The target is ketohydroxyglutarate aldolase from Thermocrispum, in a stretch that may be one domain of the protein.

Target sequence: MVVAAQQQVLISVDTDVPEQISDIAARLAAAGLDVSAVHDTISVITGTADEDVIGALEQIPGVVEIERQRSVGIAPPESDVQ

Starting binder, a nanobody, numbered like the target straight along the chain shown: QVQLVESGGGSVQPGGSLRLSCVVSGYSIRDAVVGWFRQVPGKGLEWVSGIVGSTGDAYYADSVKGRFTISQDNAKNTVYLQMNSLKPEDTAMYYCAARLILEGILLPTEYWGKGTQVTVSS

Structure prediction before any mutation:
Amino acid sequence: MVVAAQQQVLISVDTDVPEQISDIAARLAAAGLDVSAVHDTISVITGTADEDVIGALEQIPGVVEIERQRSVGIAPPESDVQ
Amino acid sequence: QVQLVESGGGSVQPGGSLRLSCVVSGYSIRDAVVGWFRQVPGKGLEWVSGIVGSTGDAYYADSVKGRFTISQDNAKNTVYLQMNSLKPEDTAMYYCAARLILEGILLPTEYWGKGTQVTVSS
């Protein structure tokens, strides 16, 4: 099975109140982020997205910064598609 | 409880149009994030478009911008994907999927339809 180039990301968000992080998470999910967790106390959303989607995620209102996570505990995929 | 049923797939020539429907039952689409995804045999699942049910804000993958339009009809609890100017590379199984929002929280469970086939060939 060939998996699209998915990248794990950590997204810092700017919210005035905790309920607004959920609005940002909804926008990100609608924009192609597979949201893994919403950490409202530190204003962070984590998830995975196709590499070519990440640039557009930066334009979503409320997003401050997107960090690509190195594969923690995950080896790079095998070079051939297997 | 919550179910999604796609329809509207079929075969068309390049340049043609199709409209996909995703009928949701068991939860209001106004309280959901609904997306369209597609899969070509031998490739991974690709996000195509999404909509925030509460606002109607719509988002598109670069590959479909300007050709596809996602919309919602709250009275019918249905999300549509209007696909214009179809190309052979749009050939795929199309799935709708939803995540629910309850009391302002995006819930982790993903609900998926069974898919509808779109084939674009000359």

All structures here are computed, and each verdict on binding reflects how a structure prediction model rates that variant's interface; nothing was measured.

Begin with L106, in the binder's CDR3 loop, where its nonpolar side chain packs against the target's V35. Is L106N harmful or helpful?

Harmful, apparently, and the predicted loss is large. The model can't settle on a trustworthy placement for this variant, so N106's own contacts can't be read. A likely reason is polarity: asparagine's amide is a poor partner for a nonpolar valine. The working design keeps L106.

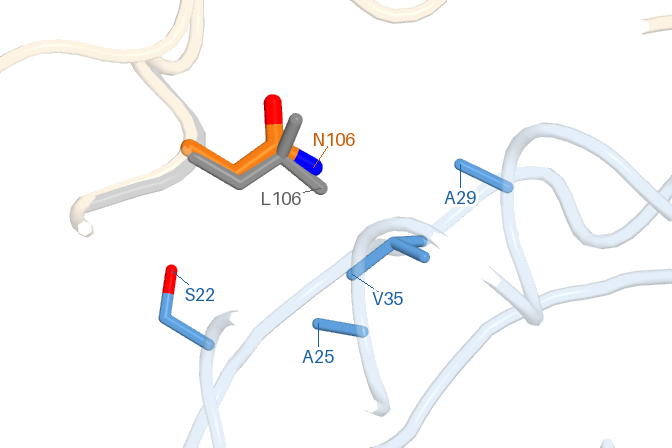
The L106N variant laid onto the earlier design's pose, with the old side chain gray, the new one orange and target residues, including A25 and V35, blue. The close-ups each come from a single predicted structure, whose polar contacts are dashed; the text counts only contacts that most of the models share.

The next step joins four changes, G50D/V52T/G104I/L106N. In CDR2, the binder's G50 shares a backbone-to-backbone hydrogen bond with the target's A30, and V52 packs on A26. In CDR3, the backbone of G104 hydrogen bonds to the target's S22, and L106 lies against V35. Had the binder carried all four, would it have held onto the target more firmly?

No, far less firmly, by the model's estimate. Again no reliable placement emerges. L106N alone was already predicted to do great harm, so it may account for much of this, and the other three can't be judged from this step. None is carried forward.

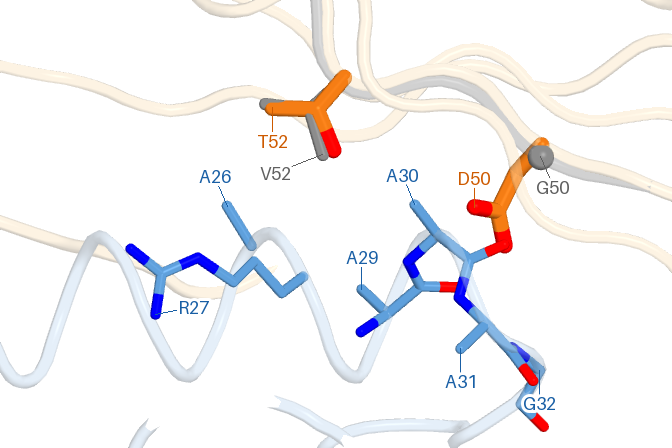
V52T and G50D laid onto the earlier design's pose, near the target's A26, A30 and G32.

Now take G50 by itself. It has no side chain, and its backbone pairs with that of the target's A30. Does the G50Q variant bind the target less well than the working design?

Yes, much less well, as predicted. The model offers no dependable position for Q50. Size is the likely problem: glycine leaves room beside A30 that a long glutamine side chain would have to fill. G50 stays.

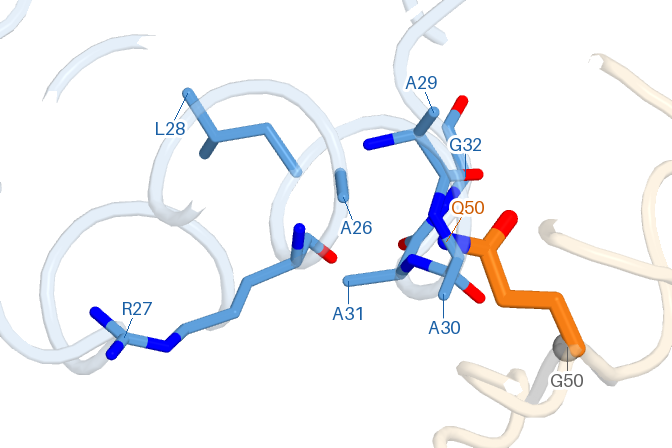
G50Q laid onto the earlier design's pose, near the target's A26, A30 and A31.

Back to L106, which rests on the target's V35. Tyrosine is bigger and aromatic, with a hydroxyl at its tip. Would L106Y hurt how this binder sticks to the target?

Yes, it's predicted to hurt, plainly though not drastically. Y106 still packs on V35 and reaches the target's A29 as well, so the contacts don't explain the loss. L106 remains in the working design.

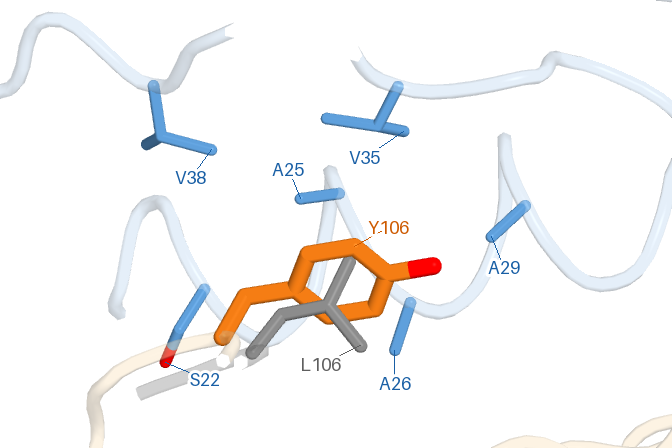
L106Y beside the target's A29 and V35.

Four CDR3 changes come together next: R99V/I101P/G104V/I105L. The side chain of the binder's R99 hydrogen bonds to the backbone of the target's V35, I101 just grazes A26, the backbone of G104 hydrogen bonds to S22, and I105 has no steady contact. What does the set do to the interaction with the target?

It loosens the interaction severely, in the model's view, and no placement can be relied on. One plausible cost is R99's hydrogen bond, which valine's side chain cannot make, but this step doesn't separate the four. All are dropped.

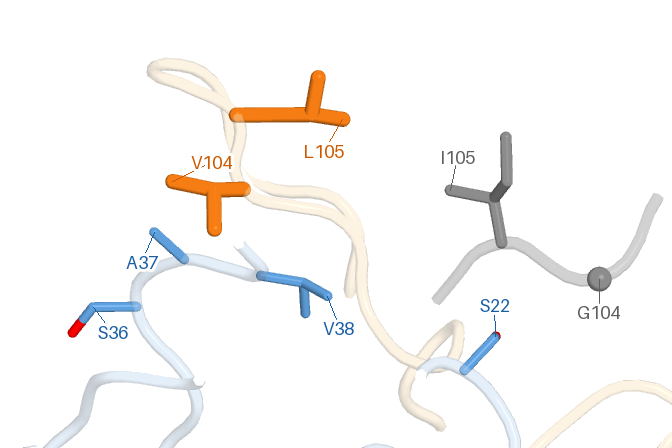
G104V and I105L laid onto the earlier design's pose, near the target's S22 and V38.

G50 comes up again, still paired through its backbone with the target's A30. This time the newcomer is a large aromatic ring. Is G50Y harmful or helpful?

Harmful, apparently, with a large predicted drop. As with glutamine, the model is left without a placement it can trust. Bulk is again the likely cause, since tyrosine needs space that glycine does not. The working design holds on to G50.

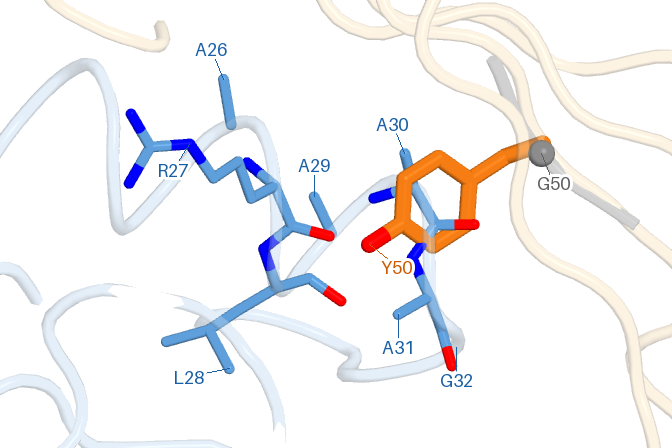
G50Y laid onto the earlier design's pose, near the target's A26, A30 and A31.

V34 is in CDR1, next door to V33, but has no steady contact with the target. Isoleucine is nonpolar too, and only slightly larger. Had the binder carried V34I, would it have held onto the target more firmly?

Yes, more firmly, according to the prediction, and by a clear margin. I34 makes no steady contact either, so the gain can't be read from the interface; any help would have to be indirect. V34I joins the working design.

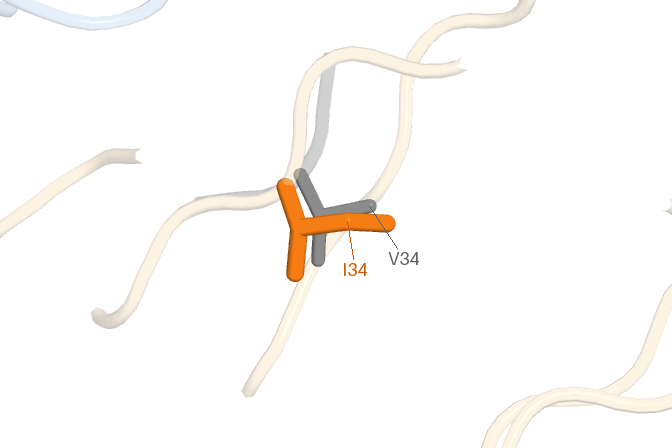
V34I in the binder's CDR1, with no target residue close enough to be drawn.

In CDR2, the binder's T55 also lacks a steady partner on the target. Valine is similar in size but swaps the hydroxyl for a methyl. Does the T55V variant bind the target less well than the working design?

No, it is predicted to bind better. V55 itself only brushes the target's R27, but nearby the binder's D57 now forms a salt bridge with that same arginine. This attraction between opposite charges may be the source of the gain, though the contacts don't show how the swap brings it about. T55V is kept, alongside V34I.

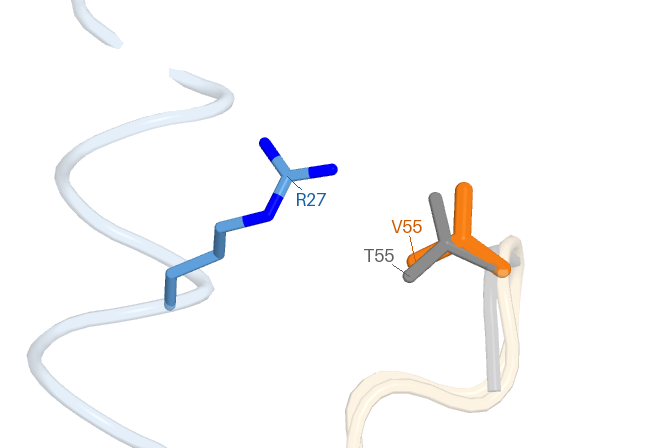
T55V near the target's R27.

The next step makes four changes at once, S28T/L102Y/G104W/T109E. Of the residues replaced, only G104 touches the target, through its backbone hydrogen bond to S22. S28 in CDR1 and L102 and T109 in CDR3 have no steady contact. Would the set hurt how this binder sticks to the target?

No, it should help, by the model's reckoning. W104 keeps the backbone hydrogen bond to S22 and adds packing against the target's E19, while the binder's W47 gains packing on A30. T28, Y102 and E109 still touch nothing steadily. Tryptophan's broad surface may contribute, but the four were never tried apart, so the credit is shared. All four enter the working design.

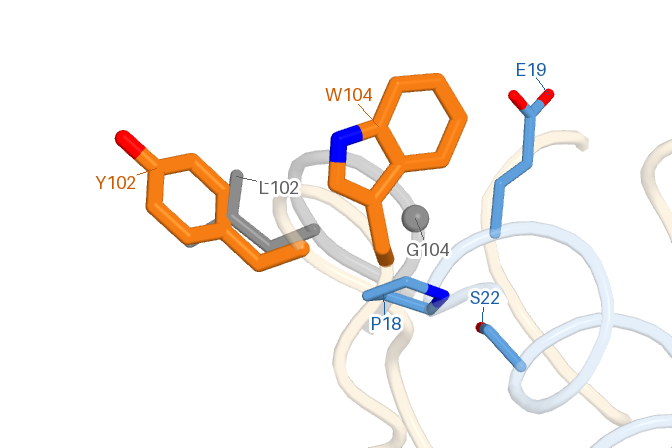
G104W and L102Y near the target's P18, E19 and S22.

V52, in the middle of CDR2, now packs on both A26 and R27 of the target. Glycine would strip its side chain away. What does V52G do to the interaction?

It loosens it, and the predicted loss is large. G52 merely skims A30. The binder's S54 picks up hydrogen bonds to the target's D23, through both backbone and side chain, but W47 loses its hydrogen bond to the backbone of A30 and its packing there. The likely root is the missing nonpolar side chain, which the new polar contacts don't seem to repay. V52 stays.

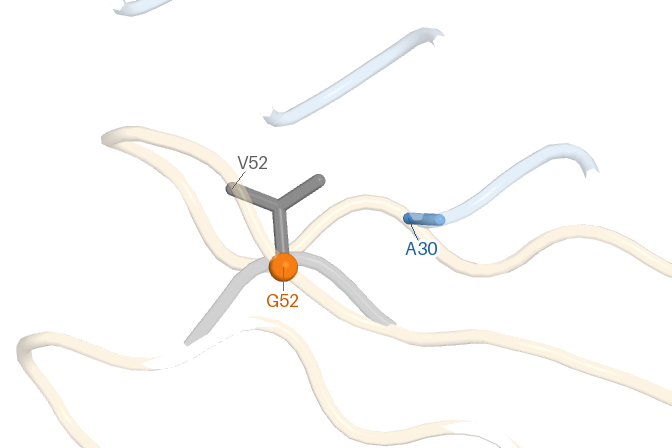
V52G near the target's A30, with the old binder laid onto the new pose.

V55, brought in earlier, lightly touches the target's R27. Is V55R harmful or helpful?

Harmful, apparently, and heavily so. The model has no firm placement for the variant. Charge offers a simple reading: a second arginine beside R27 would put two positive side chains close together, where they repel. V55 is retained.

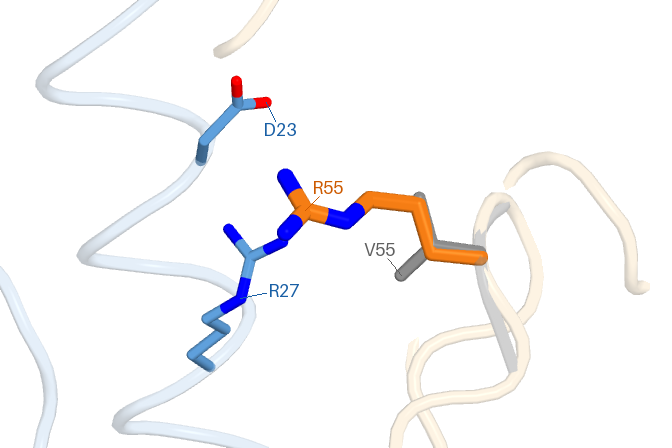
V55R laid onto the earlier design's pose, near the target's D23 and R27.

Leucine is the next candidate at G50, whose backbone still bonds to that of the target's A30. It is nonpolar, like the alanines nearby. Had the binder carried G50L, would it have held on more firmly?

No, far less firmly, the model predicts, again without a placement worth trusting. Being nonpolar doesn't rescue it, which fits the idea that any side chain is too much here. G50 remains.

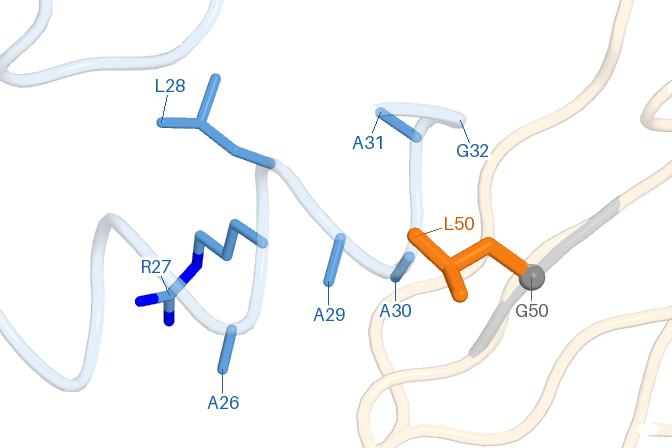
G50L laid onto the earlier design's pose, near the target's A26, A30 and A31.

V55 is tested once more, this time against a large, uncharged aromatic. Valine only grazes the target's R27; tryptophan could cover more. Does the V55W variant bind the target less well than the working design?

Yes, less well, by a plain margin in the prediction. W55 does pack on both D23 and R27, so it gains contact and still loses ground, and the contacts don't say why. The working design stays with V55.

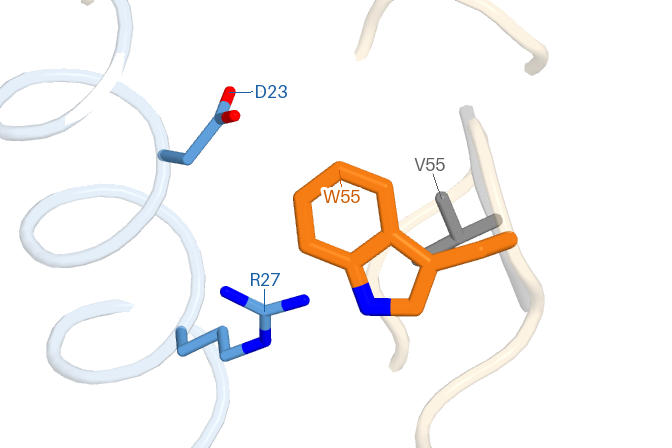
V55W near the target's D23 and R27.

Another group follows: G50F/V52L/Y59W/R99V. The binder's G50 pairs with A30, V52 packs on A26 and R27, Y59 packs on R27, A30, A31 and I60, and R99 hydrogen bonds to the backbone of V35. Would these changes together hurt how this binder sticks to the target?

Yes, they're predicted to hurt badly, and no believable placement results. Filling the space at G50 has looked costly each time it was tried alone, so phenylalanine there is a likely contributor. V52L and Y59W can't be judged in this company. Nothing is carried forward.

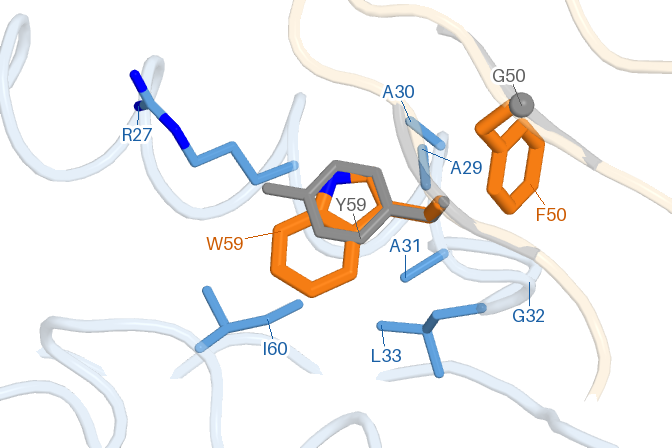
Y59W and G50F laid onto the earlier design's pose, near the target's R27, A30 and I60.

I105, in CDR3, lightly touches the target's S22. Phenylalanine is also nonpolar, but larger and flat. What does I105F do to the interaction?

It loosens it, plainly but not drastically, on the model's estimate. F105 touches S22 just as faintly as isoleucine did, so the contacts leave the loss unexplained. I105 stays.

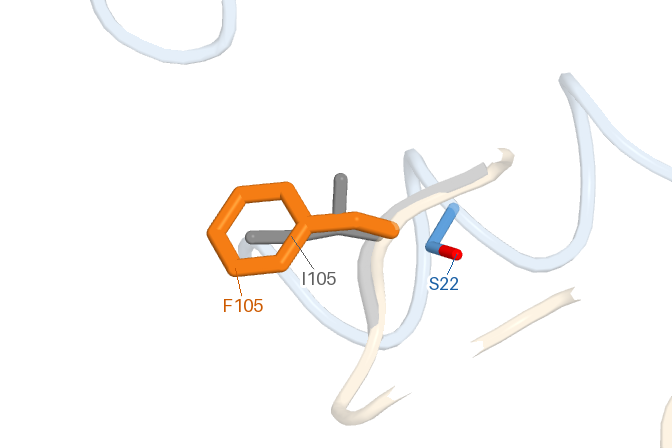
I105F near the target's S22.

V33, in CDR1, packs on the target's A26, A29 and A30. Methionine is nonpolar as well, but longer and more flexible. Is V33M harmful or helpful?

Harmful, apparently, with a large predicted loss and no placement to rely on. Since both residues are nonpolar, size is the likelier issue: the longer side chain may not fit where compact valine does. V33 is kept.

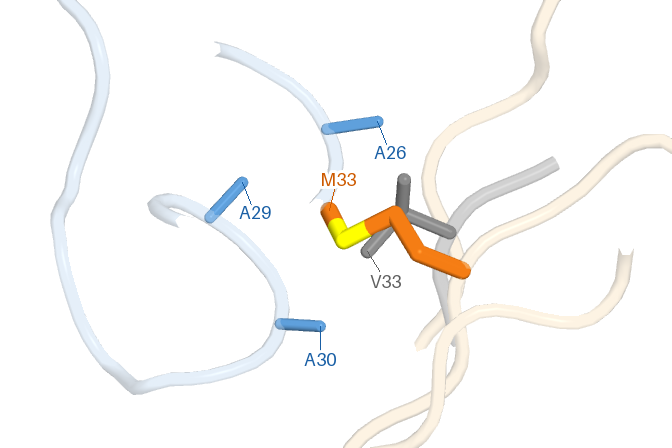
V33M near the target's A26, A29 and A30.

R99V has appeared only in groups so far. Here it stands alone, replacing the arginine whose side chain hydrogen bonds to the backbone of the target's V35. Had the binder carried it, would it have held on more firmly?

No, far less firmly, as modelled. V99 has no steady contact, and the whole pose shifts. The binder's I101 gains packing on A26, but W47 loses its hydrogen bond to the backbone of A30, and W104 loses both its packing on E19 and its backbone hydrogen bond to S22. Valine's side chain can't hydrogen bond, which probably starts the trouble. R99 stays.

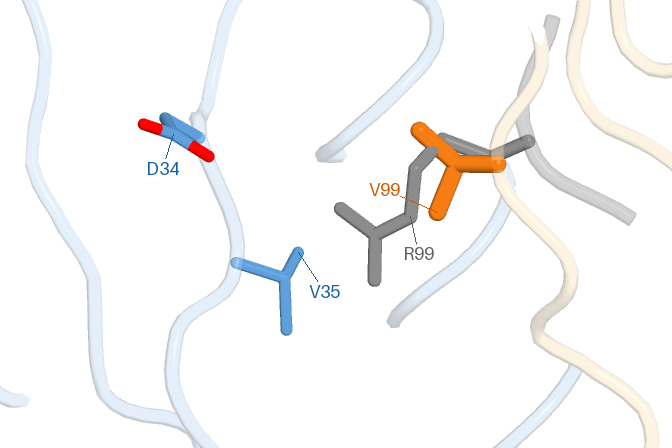
R99V near the target's D34 and V35.

The same arginine, with the same hydrogen bond to V35, now faces proline. Does the R99P variant bind the target less well than the working design?

Yes, much less well, the model expects, and it can't place the variant with confidence. Like valine, proline has no side chain group to replace arginine's hydrogen bond. The working design keeps R99.

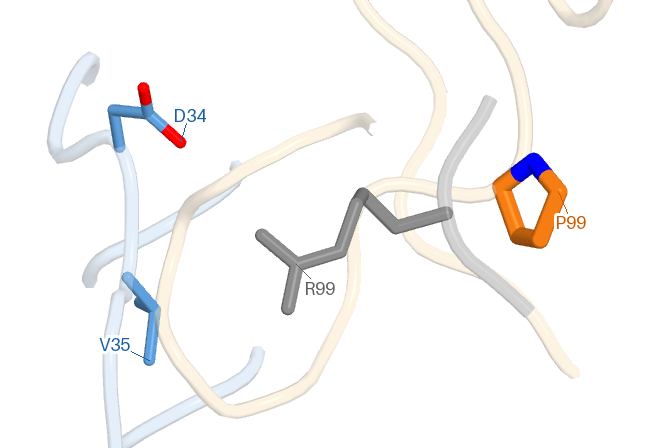
R99P laid onto the earlier design's pose, near the target's D34 and V35.

Finally, I105 again, with its faint touch on S22. Aspartate is smaller and negatively charged. Would I105D hurt how this binder sticks to the target?

Yes, it's predicted to hurt a great deal. The pose shifts, leaving D105 grazing V38. I101 gains packing on A26, and W104 moves onto A25 and A26, giving up E19 and its backbone hydrogen bond to S22; L106 loses its packing on A25. Putting a charge where a nonpolar side chain sat is a likely cause. I105 stays.

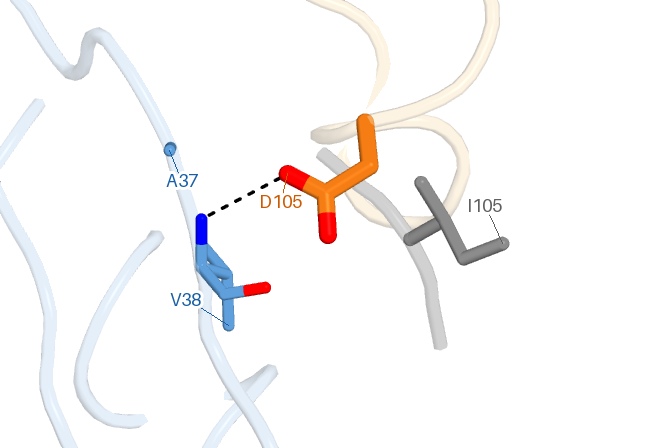
I105D near the target's A37 and V38, with the old binder laid onto the new pose.

The overall best is therefore the design carrying V34I/T55V/S28T/L102Y/G104W/T109E, predicted to bind far better than the start, with an interface the model places confidently: QVQLVESGGGSVQPGGSLRLSCVVSGYTIRDAVIGWFRQVPGKGLEWVSGIVGSVGDAYYADSVKGRFTISQDNAKNTVYLQMNSLKPEDTAMYYCAARLIYEWILLPEEYWGKGTQVTVSS

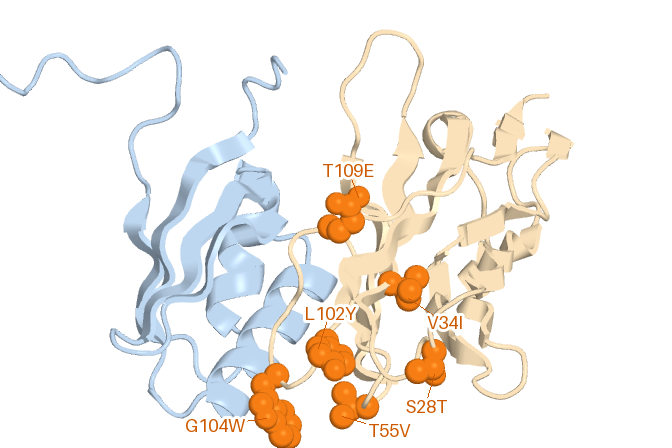
The whole final complex, target pale blue and binder pale orange, with the side chains that differ from the start as orange spheres.

What does this target want from a binder? The predictions favor a close fit to its alanine-rich helix surface. Position 50 should stay glycine, as every replacement tried there fared far worse, alone or in a group. Positions 33 and 52 suit valine: methionine fails at the first and glycine at the second, while V52T and V52L were seen only in groups. W47 and Y59 also pack on this surface, but neither was tested alone.

Around the target's R27, the predictions favor a small nonpolar residue at 55 and the negative charge of D57 close by. Avoid a positive charge at 55; tryptophan also loses there, for no clear reason.

In CDR3, keep arginine at 99 for its hydrogen bond to V35's backbone, leucine at 106 and isoleucine at 105. Asparagine at 106 and aspartate at 105 look especially costly. Tryptophan at 104 is promising, though its credit is shared with three other changes. One untested spot is the binder's E110, which sits near the target's D34, like charge facing like.